Nanobody variants against Bacillales MutT

The target is the Bacillales protein annotated as DNA mismatch repair protein MutT, or possibly one domain of it, and the binder is a nanobody (VHH).

Target sequence: MYDWKGASALCMNEGRLLMVLQGKEEEEKRWSVPSGGLEIGETLSECCEREVWEETGYRVNAGKHLYTKWGCEGDISTTIQYYEVQLLGGKATLQDPDGLIHKIEWISFGELNDLPLCFPEDQSILEAYMSKKHNIL

Starting nanobody: EVQLVESGGGVVQPGGSLRLSCAASGFTSDDYPMSWVRQAPGKGPEWVSSIGVISEMTGYADSVKGRFTISRDNSKNTLYLQMNSLRPEDTALYYCAKEIFGTGELEYSSQGTLVTVSS

All structures and changes in binding described here come from computation, not experiment. Residues are numbered sequentially along each chain rather than by an antibody scheme.

The starting nanobody sits along the target's mostly extended stretch from Lys64 to Trp70. From CDR1, Asp31 forms a salt bridge with target Lys64, and Pro33 rests against target His65 and Tyr67. In and around CDR2, Val53 pairs its backbone with that of target Leu66, while the Gly59 backbone hydrogen-bonds to target Tyr67. Binder Ile54 leans on a target helix at Tyr129 and Lys132, and binder Met57 lies among target Leu66, Tyr67, Ile125 and Tyr129.

The target's Trp70 is flanked by binder Trp47 and Leu106 and hydrogen-bonds to binder Ser50. From CDR3, Glu99 hydrogen-bonds to target Thr68 and Gln81, and the Thr103 backbone to target Lys5. Each variant is built from and compared with the baseline, meaning the best design so far, which at first is this one.

1. P33A, G52M and T103D together are predicted to be very harmful. In the baseline, binder Pro33 lies against target His65 and Tyr67, binder Gly52 just brushes target Leu66 and Tyr67, and binder Thr103 holds target Lys5 through its backbone. The variant cannot be placed reliably, so its contacts are unknown. Losing the proline ring or forcing methionine into a glycine's space could be responsible, but the mutations are not separated.

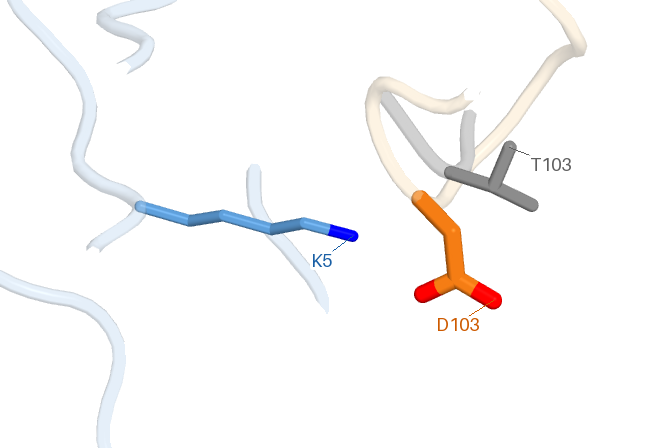
T103D near target Lys5, with the variant laid onto the earlier design's pose, the old side chain in gray, the new one in orange and the target in blue. Each close-up shows one of several predicted models, with close polar atoms joined by dashes; the text counts only contacts that most of the models share.

2. The variant with I54Q, T103L and L106N is predicted to bind much worse. Binder Gln54 still touches target Lys132 but loses the isoleucine's contact with Tyr129. Binder Leu103 meets target Trp70 in place of the earlier bond to Lys5, while binder Asn106 leaves Trp70 and finds no lasting partner. The nanobody also shifts, and its Ser50 loses the hydrogen bond to that tryptophan. Polar amides are plausibly poor replacements for hydrocarbon beside aromatic rings.

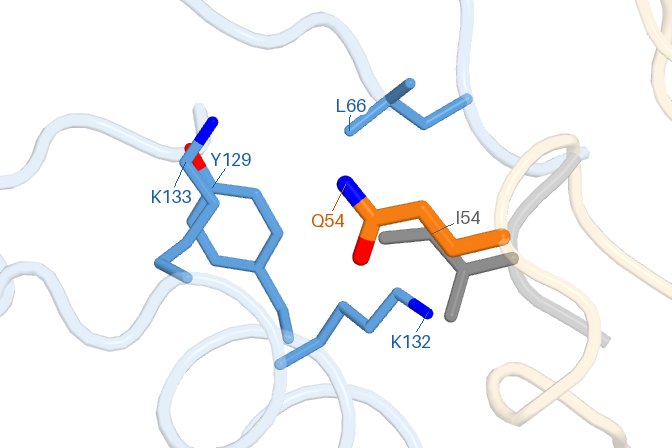
I54Q with target Leu66, Tyr129, Lys132 and Lys133.

3. Combining S35E, S50K and I54F is predicted to impair binding severely. Both binder serines sit by target Trp70, with Ser35 grazing it and Ser50 hydrogen-bonding to it, while binder Ile54 meets the target helix. No trustworthy arrangement emerges for the variant. Two long, charged side chains may fit badly beside the indole, though the bulkier phenylalanine could also contribute.

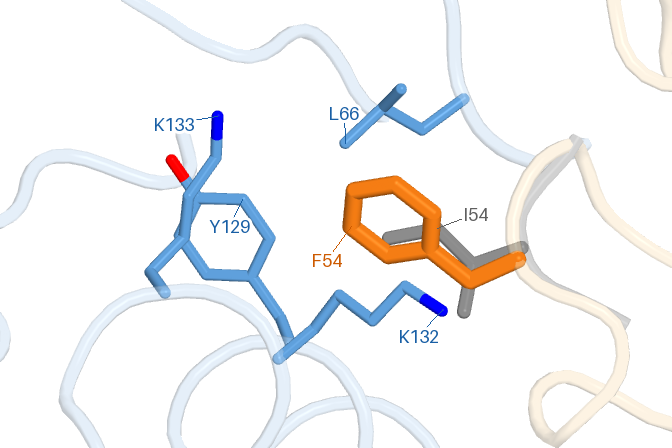
I54F beside target Leu66, Tyr129, Lys132 and Lys133.

4. S50T is predicted to improve binding. Binder Thr50 keeps the serine's hydrogen bond to target Trp70 and adds contact with target Tyr67. Threonine offers the same hydroxyl plus a methyl group, so the likely benefit is extra nonpolar contact at no cost to the polar one. This variant becomes the baseline.

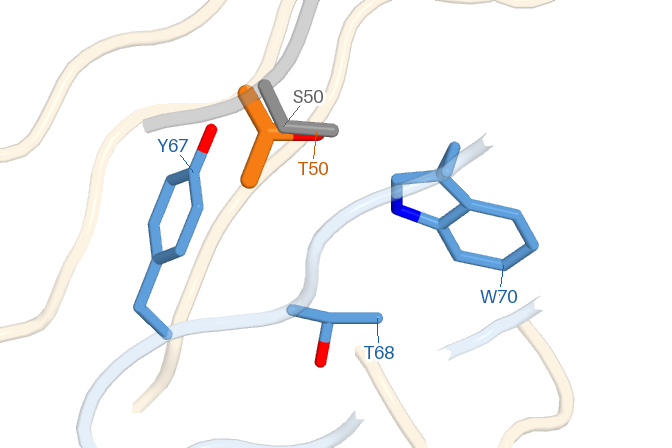
S50T with target Tyr67, Thr68 and Trp70.

5. E56R is predicted to be harmless, leaving binding about the same. Binder Glu56 has a salt bridge with target Lys132, whereas Arg56 rests against target Ala128. Elsewhere, binder Glu105 gains a salt bridge with target Lys5. The changes may cancel, or the original ion pair may simply be worth little. The baseline keeps Glu56.

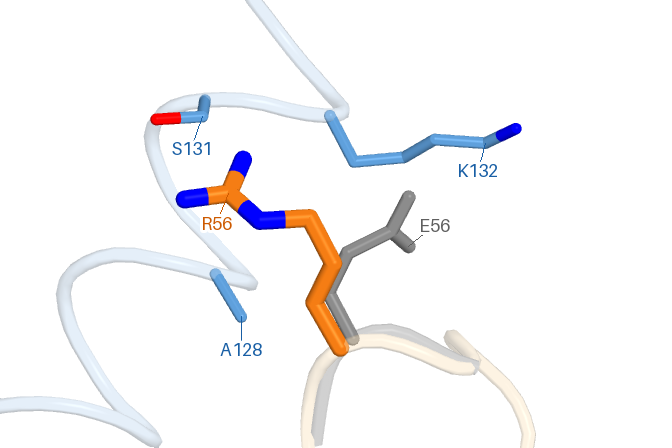
E56R alongside target Ala128, Ser131 and Lys132.

6. With F101T, the nanobody is predicted to bind better. Its Phe101 makes only glancing contact with target His65, while Thr101 hydrogen-bonds to that histidine and nestles against both it and target Tyr83. Binder Glu99 also gains a hydrogen bond to target Trp70, and binder Gly102 pairs backbones with target Leu44. A small polar residue seems to let CDR3 settle where the large ring does little. F101T is carried forward.

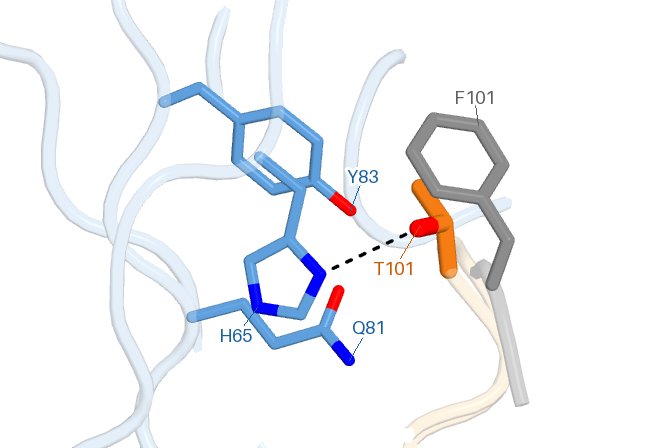
F101T with target His65, Gln81 and Tyr83.

7. S35T, T58L and G102S are predicted to be helpful as a set. Binder Thr35 sits against target Trp70, which the serine only grazes. Binder Leu58, like the threonine before it, hardly reaches target Tyr67 and Ile125. Binder Ser102 keeps the backbone pairing with target Leu44 but drops the glycine's backbone bonds to target Gln81 and Tyr83. The backbone of binder Thr101 picks up Gln81 instead, and binder Glu99 trades its bond to target Trp70 for one to His65. Closer packing around Trp70 is a reasonable explanation, but no mutation is isolated. All three join the baseline.

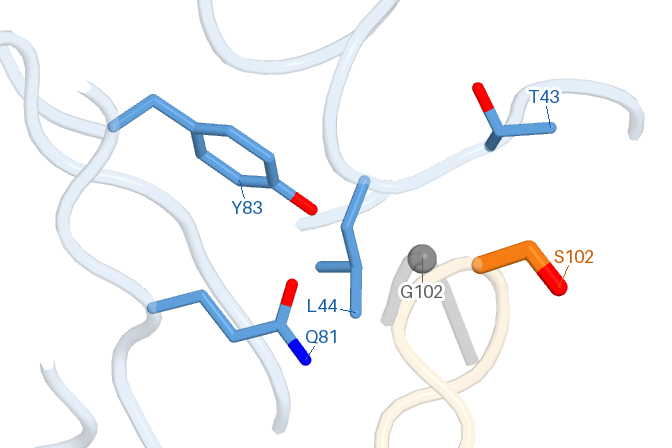
G102S among target Thr43, Leu44, Gln81 and Tyr83.

8. T35S, M57L and T101I together are predicted to impair binding greatly. Back at serine, binder position 35 loses most of its contact with target Trp70. Binder Leu57 retains target Leu66, Tyr67 and Ile125 but falls short of Tyr129. Binder Ile101 still touches target His65, without the hydrogen bonds to His65 and Gln81 or the contact with Tyr83, and binder Glu99 lets go of His65 too. Isoleucine has threonine's branching without its hydroxyl, which may matter, although several patches weaken at once.

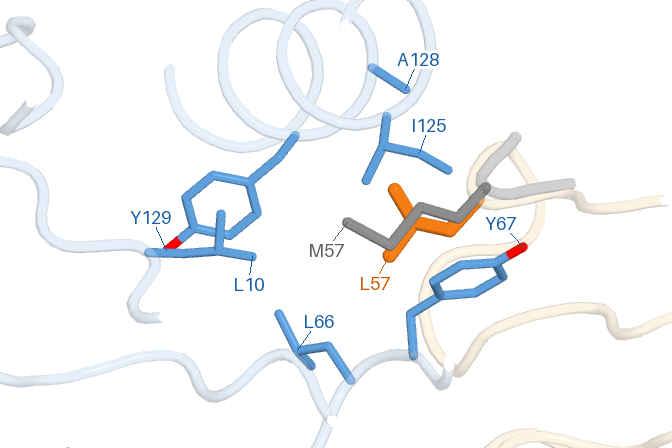
M57L surrounded by target Leu10, Leu66, Tyr67, Ile125, Ala128 and Tyr129.

9. The P33Y variant is predicted to bind far worse. Binder Tyr33 keeps the proline's contacts with target His65 and Tyr67, adds Leu66 and Thr68, and hydrogen-bonds to Thr68. Binder Asp31 gains a backbone bond to target Lys64, while binder Thr101 loses its hydrogen bond to target His65. The contacts alone do not explain so large a drop. Perhaps the big ring disturbs CDR3, or proline's rigidity helps shape CDR1.

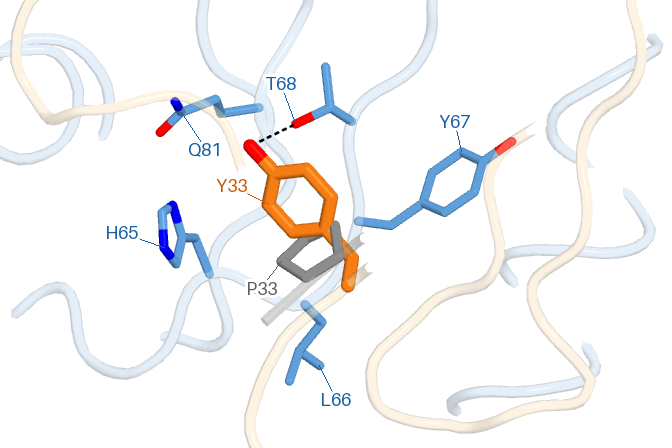
P33Y with target His65, Leu66, Tyr67, Thr68 and Gln81.

10. G59Y is predicted to be strongly harmful. Binder Gly59 hydrogen-bonds through its backbone to target Tyr67, and Tyr59 gives that up for contact with target Glu121. Binder Thr35 also comes away from target Trp70, which binder Glu99 now touches. A likely reading is that having no side chain lets this part of the backbone approach the target closely.

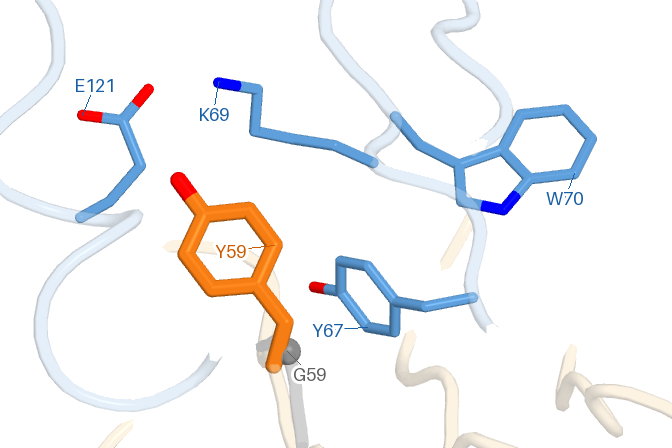
G59Y near target Tyr67, Lys69, Trp70 and Glu121.

11. D31S is predicted to leave binding essentially unchanged. The salt bridge from binder Asp31 to target Lys64 gives way to a backbone hydrogen bond between Ser31 and the same lysine. The negative charge appears dispensable, as is common for ion pairs that compete with water. Asp31 stays in the baseline.

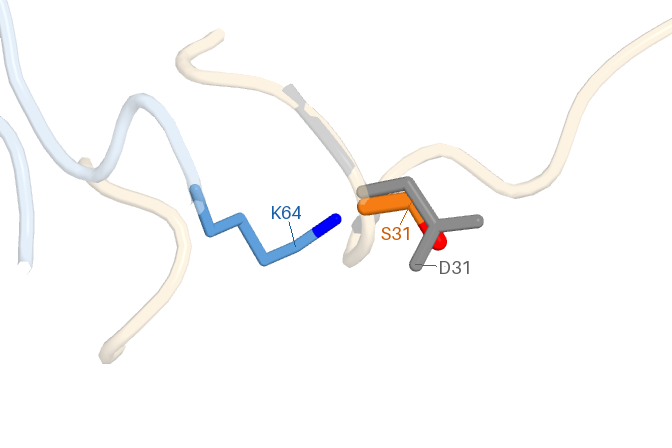
D31S next to target Lys64.

12. A variant carrying G52E, L58V and L106H is predicted to bind much worse. In the baseline, binder Gly52 and Leu58 only skim the target around Tyr67, and binder Leu106 lies against target Trp70. The modelled complex is too uncertain to give new contacts. Glutamate may bring bulk and charge into a tight spot, and histidine may be a poorer partner for the tryptophan.

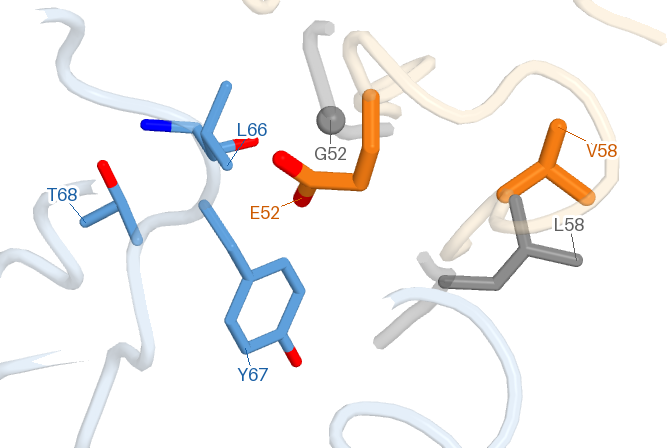
G52E and L58V with target Leu66, Tyr67 and Thr68.

13. G59F is predicted to impair binding sharply. It replaces the binder glycine whose backbone bonds to target Tyr67, and the nanobody no longer takes up a dependable position. Since phenylalanine and tyrosine both fare badly, the trouble is probably the ring's bulk or the loss of glycine's backbone freedom, rather than the tyrosine hydroxyl.

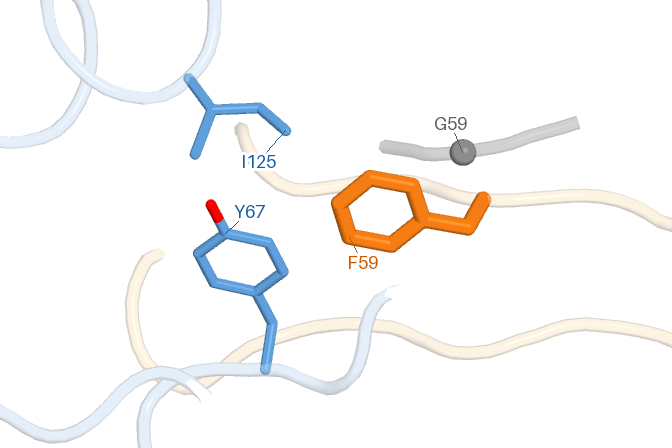
G59F beside target Tyr67 and Ile125.

14. L58I is predicted to be harmless, with no clear gain either. Both leucine and isoleucine at binder position 58 make only marginal contact with target Tyr67 and Ile125, so moving the side chain's branch point presumably changes little at the interface. Leu58 is retained.

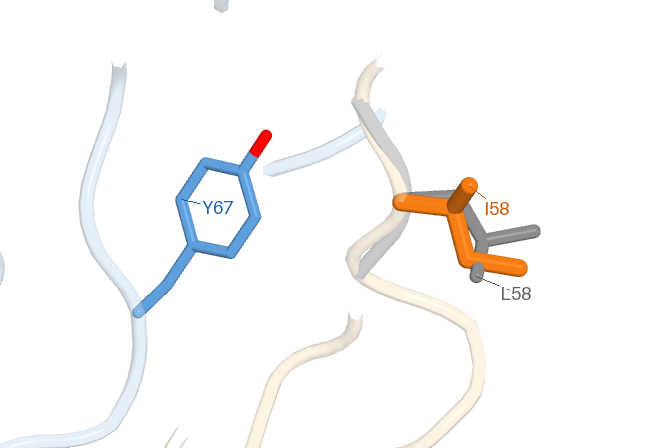
L58I near target Tyr67.

15. Together, T50S, V53T and M57L are predicted to be very harmful. Binder Ser50 keeps the hydrogen bond to target Trp70 but loses contact with Tyr67. Binder Thr53 preserves valine's contacts with target Lys64 and Leu66, including the backbone pairing, and binder Leu57 again misses target Tyr129. Binder Glu99 moves a hydrogen bond from target His65 to Gln81. Undoing S50T probably accounts for part of the loss. M57L is also suspect, since variant 8 shares it, but it is not tested alone.

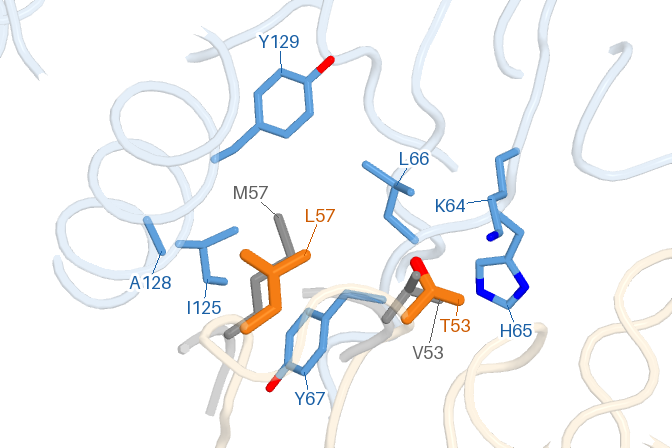
M57L and V53T with target Lys64 through Tyr67, Ile125, Ala128 and Tyr129.

16. With G52Y, L58V and T103V, the nanobody is predicted to bind far worse. All three original binder residues touch the target only lightly: Gly52 at target Leu66 and Tyr67, Leu58 at target Tyr67 and Ile125, and Thr103 at target Lys5 and Leu44. The variant has no reliable placement, as with both others that replace Gly52. This suggests there is little room at that position, although other mutations accompany the change each time.

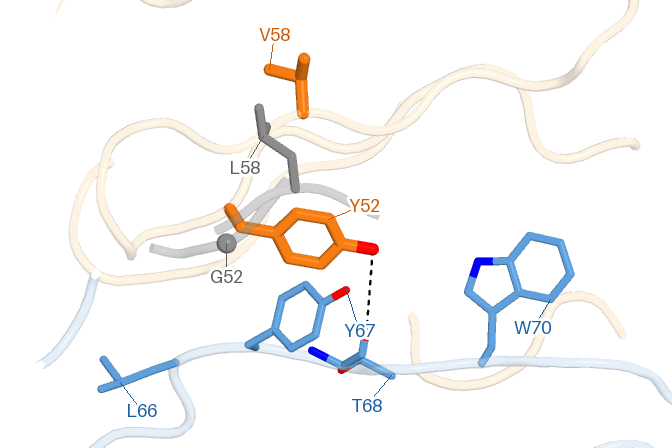
G52Y and L58V with target Leu66, Tyr67, Thr68 and Trp70.

The best design overall is variant 7, which differs from the start by S35T, S50T, T58L, F101T and G102S. It is predicted to bind much better than the starting nanobody, and its interface is modelled with confidence.

Final nanobody: EVQLVESGGGVVQPGGSLRLSCAASGFTSDDYPMTWVRQAPGKGPEWVSTIGVISEMLGYADSVKGRFTISRDNSKNTLYLQMNSLRPEDTALYYCAKEITSTGELEYSSQGTLVTVSS

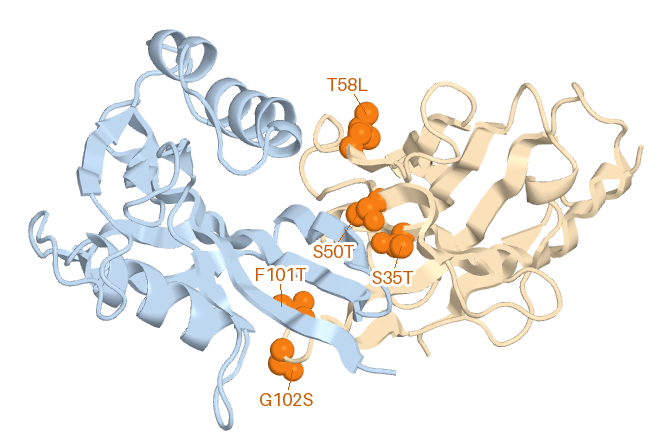
The whole final complex, with the target in pale blue, the binder in pale orange and the side chains that differ from the start as orange spheres.

For this target, the predictions favor a close fit around its Tyr67 and Trp70. On the binder, that means threonine at 50, which supplies both a hydroxyl and a methyl, and probably threonine at 35, with Trp47 and Leu106 as nonpolar neighbours for the target tryptophan. Between the target's Leu66 and its helix, they favor hydrophobic binder residues: Val53 with its backbone pairing, Ile54, and a Met57 long enough to reach target Tyr129. Around target His65, Thr68 and Gln81, the preference is for hydrogen-bonding side chains, namely binder Glu99 and a compact Thr101, with the backbone at 102 pairing with target Leu44.

Binder positions 31, 56 and 58 tolerate the single mutations tried. The predictions favor keeping Pro33, Gly59 and, less certainly, Gly52, and avoiding large side chains there even when they add contacts. On the weaker evidence of combined mutations, they also argue against putting charged or amide side chains in place of the binder residues that enclose target Trp70.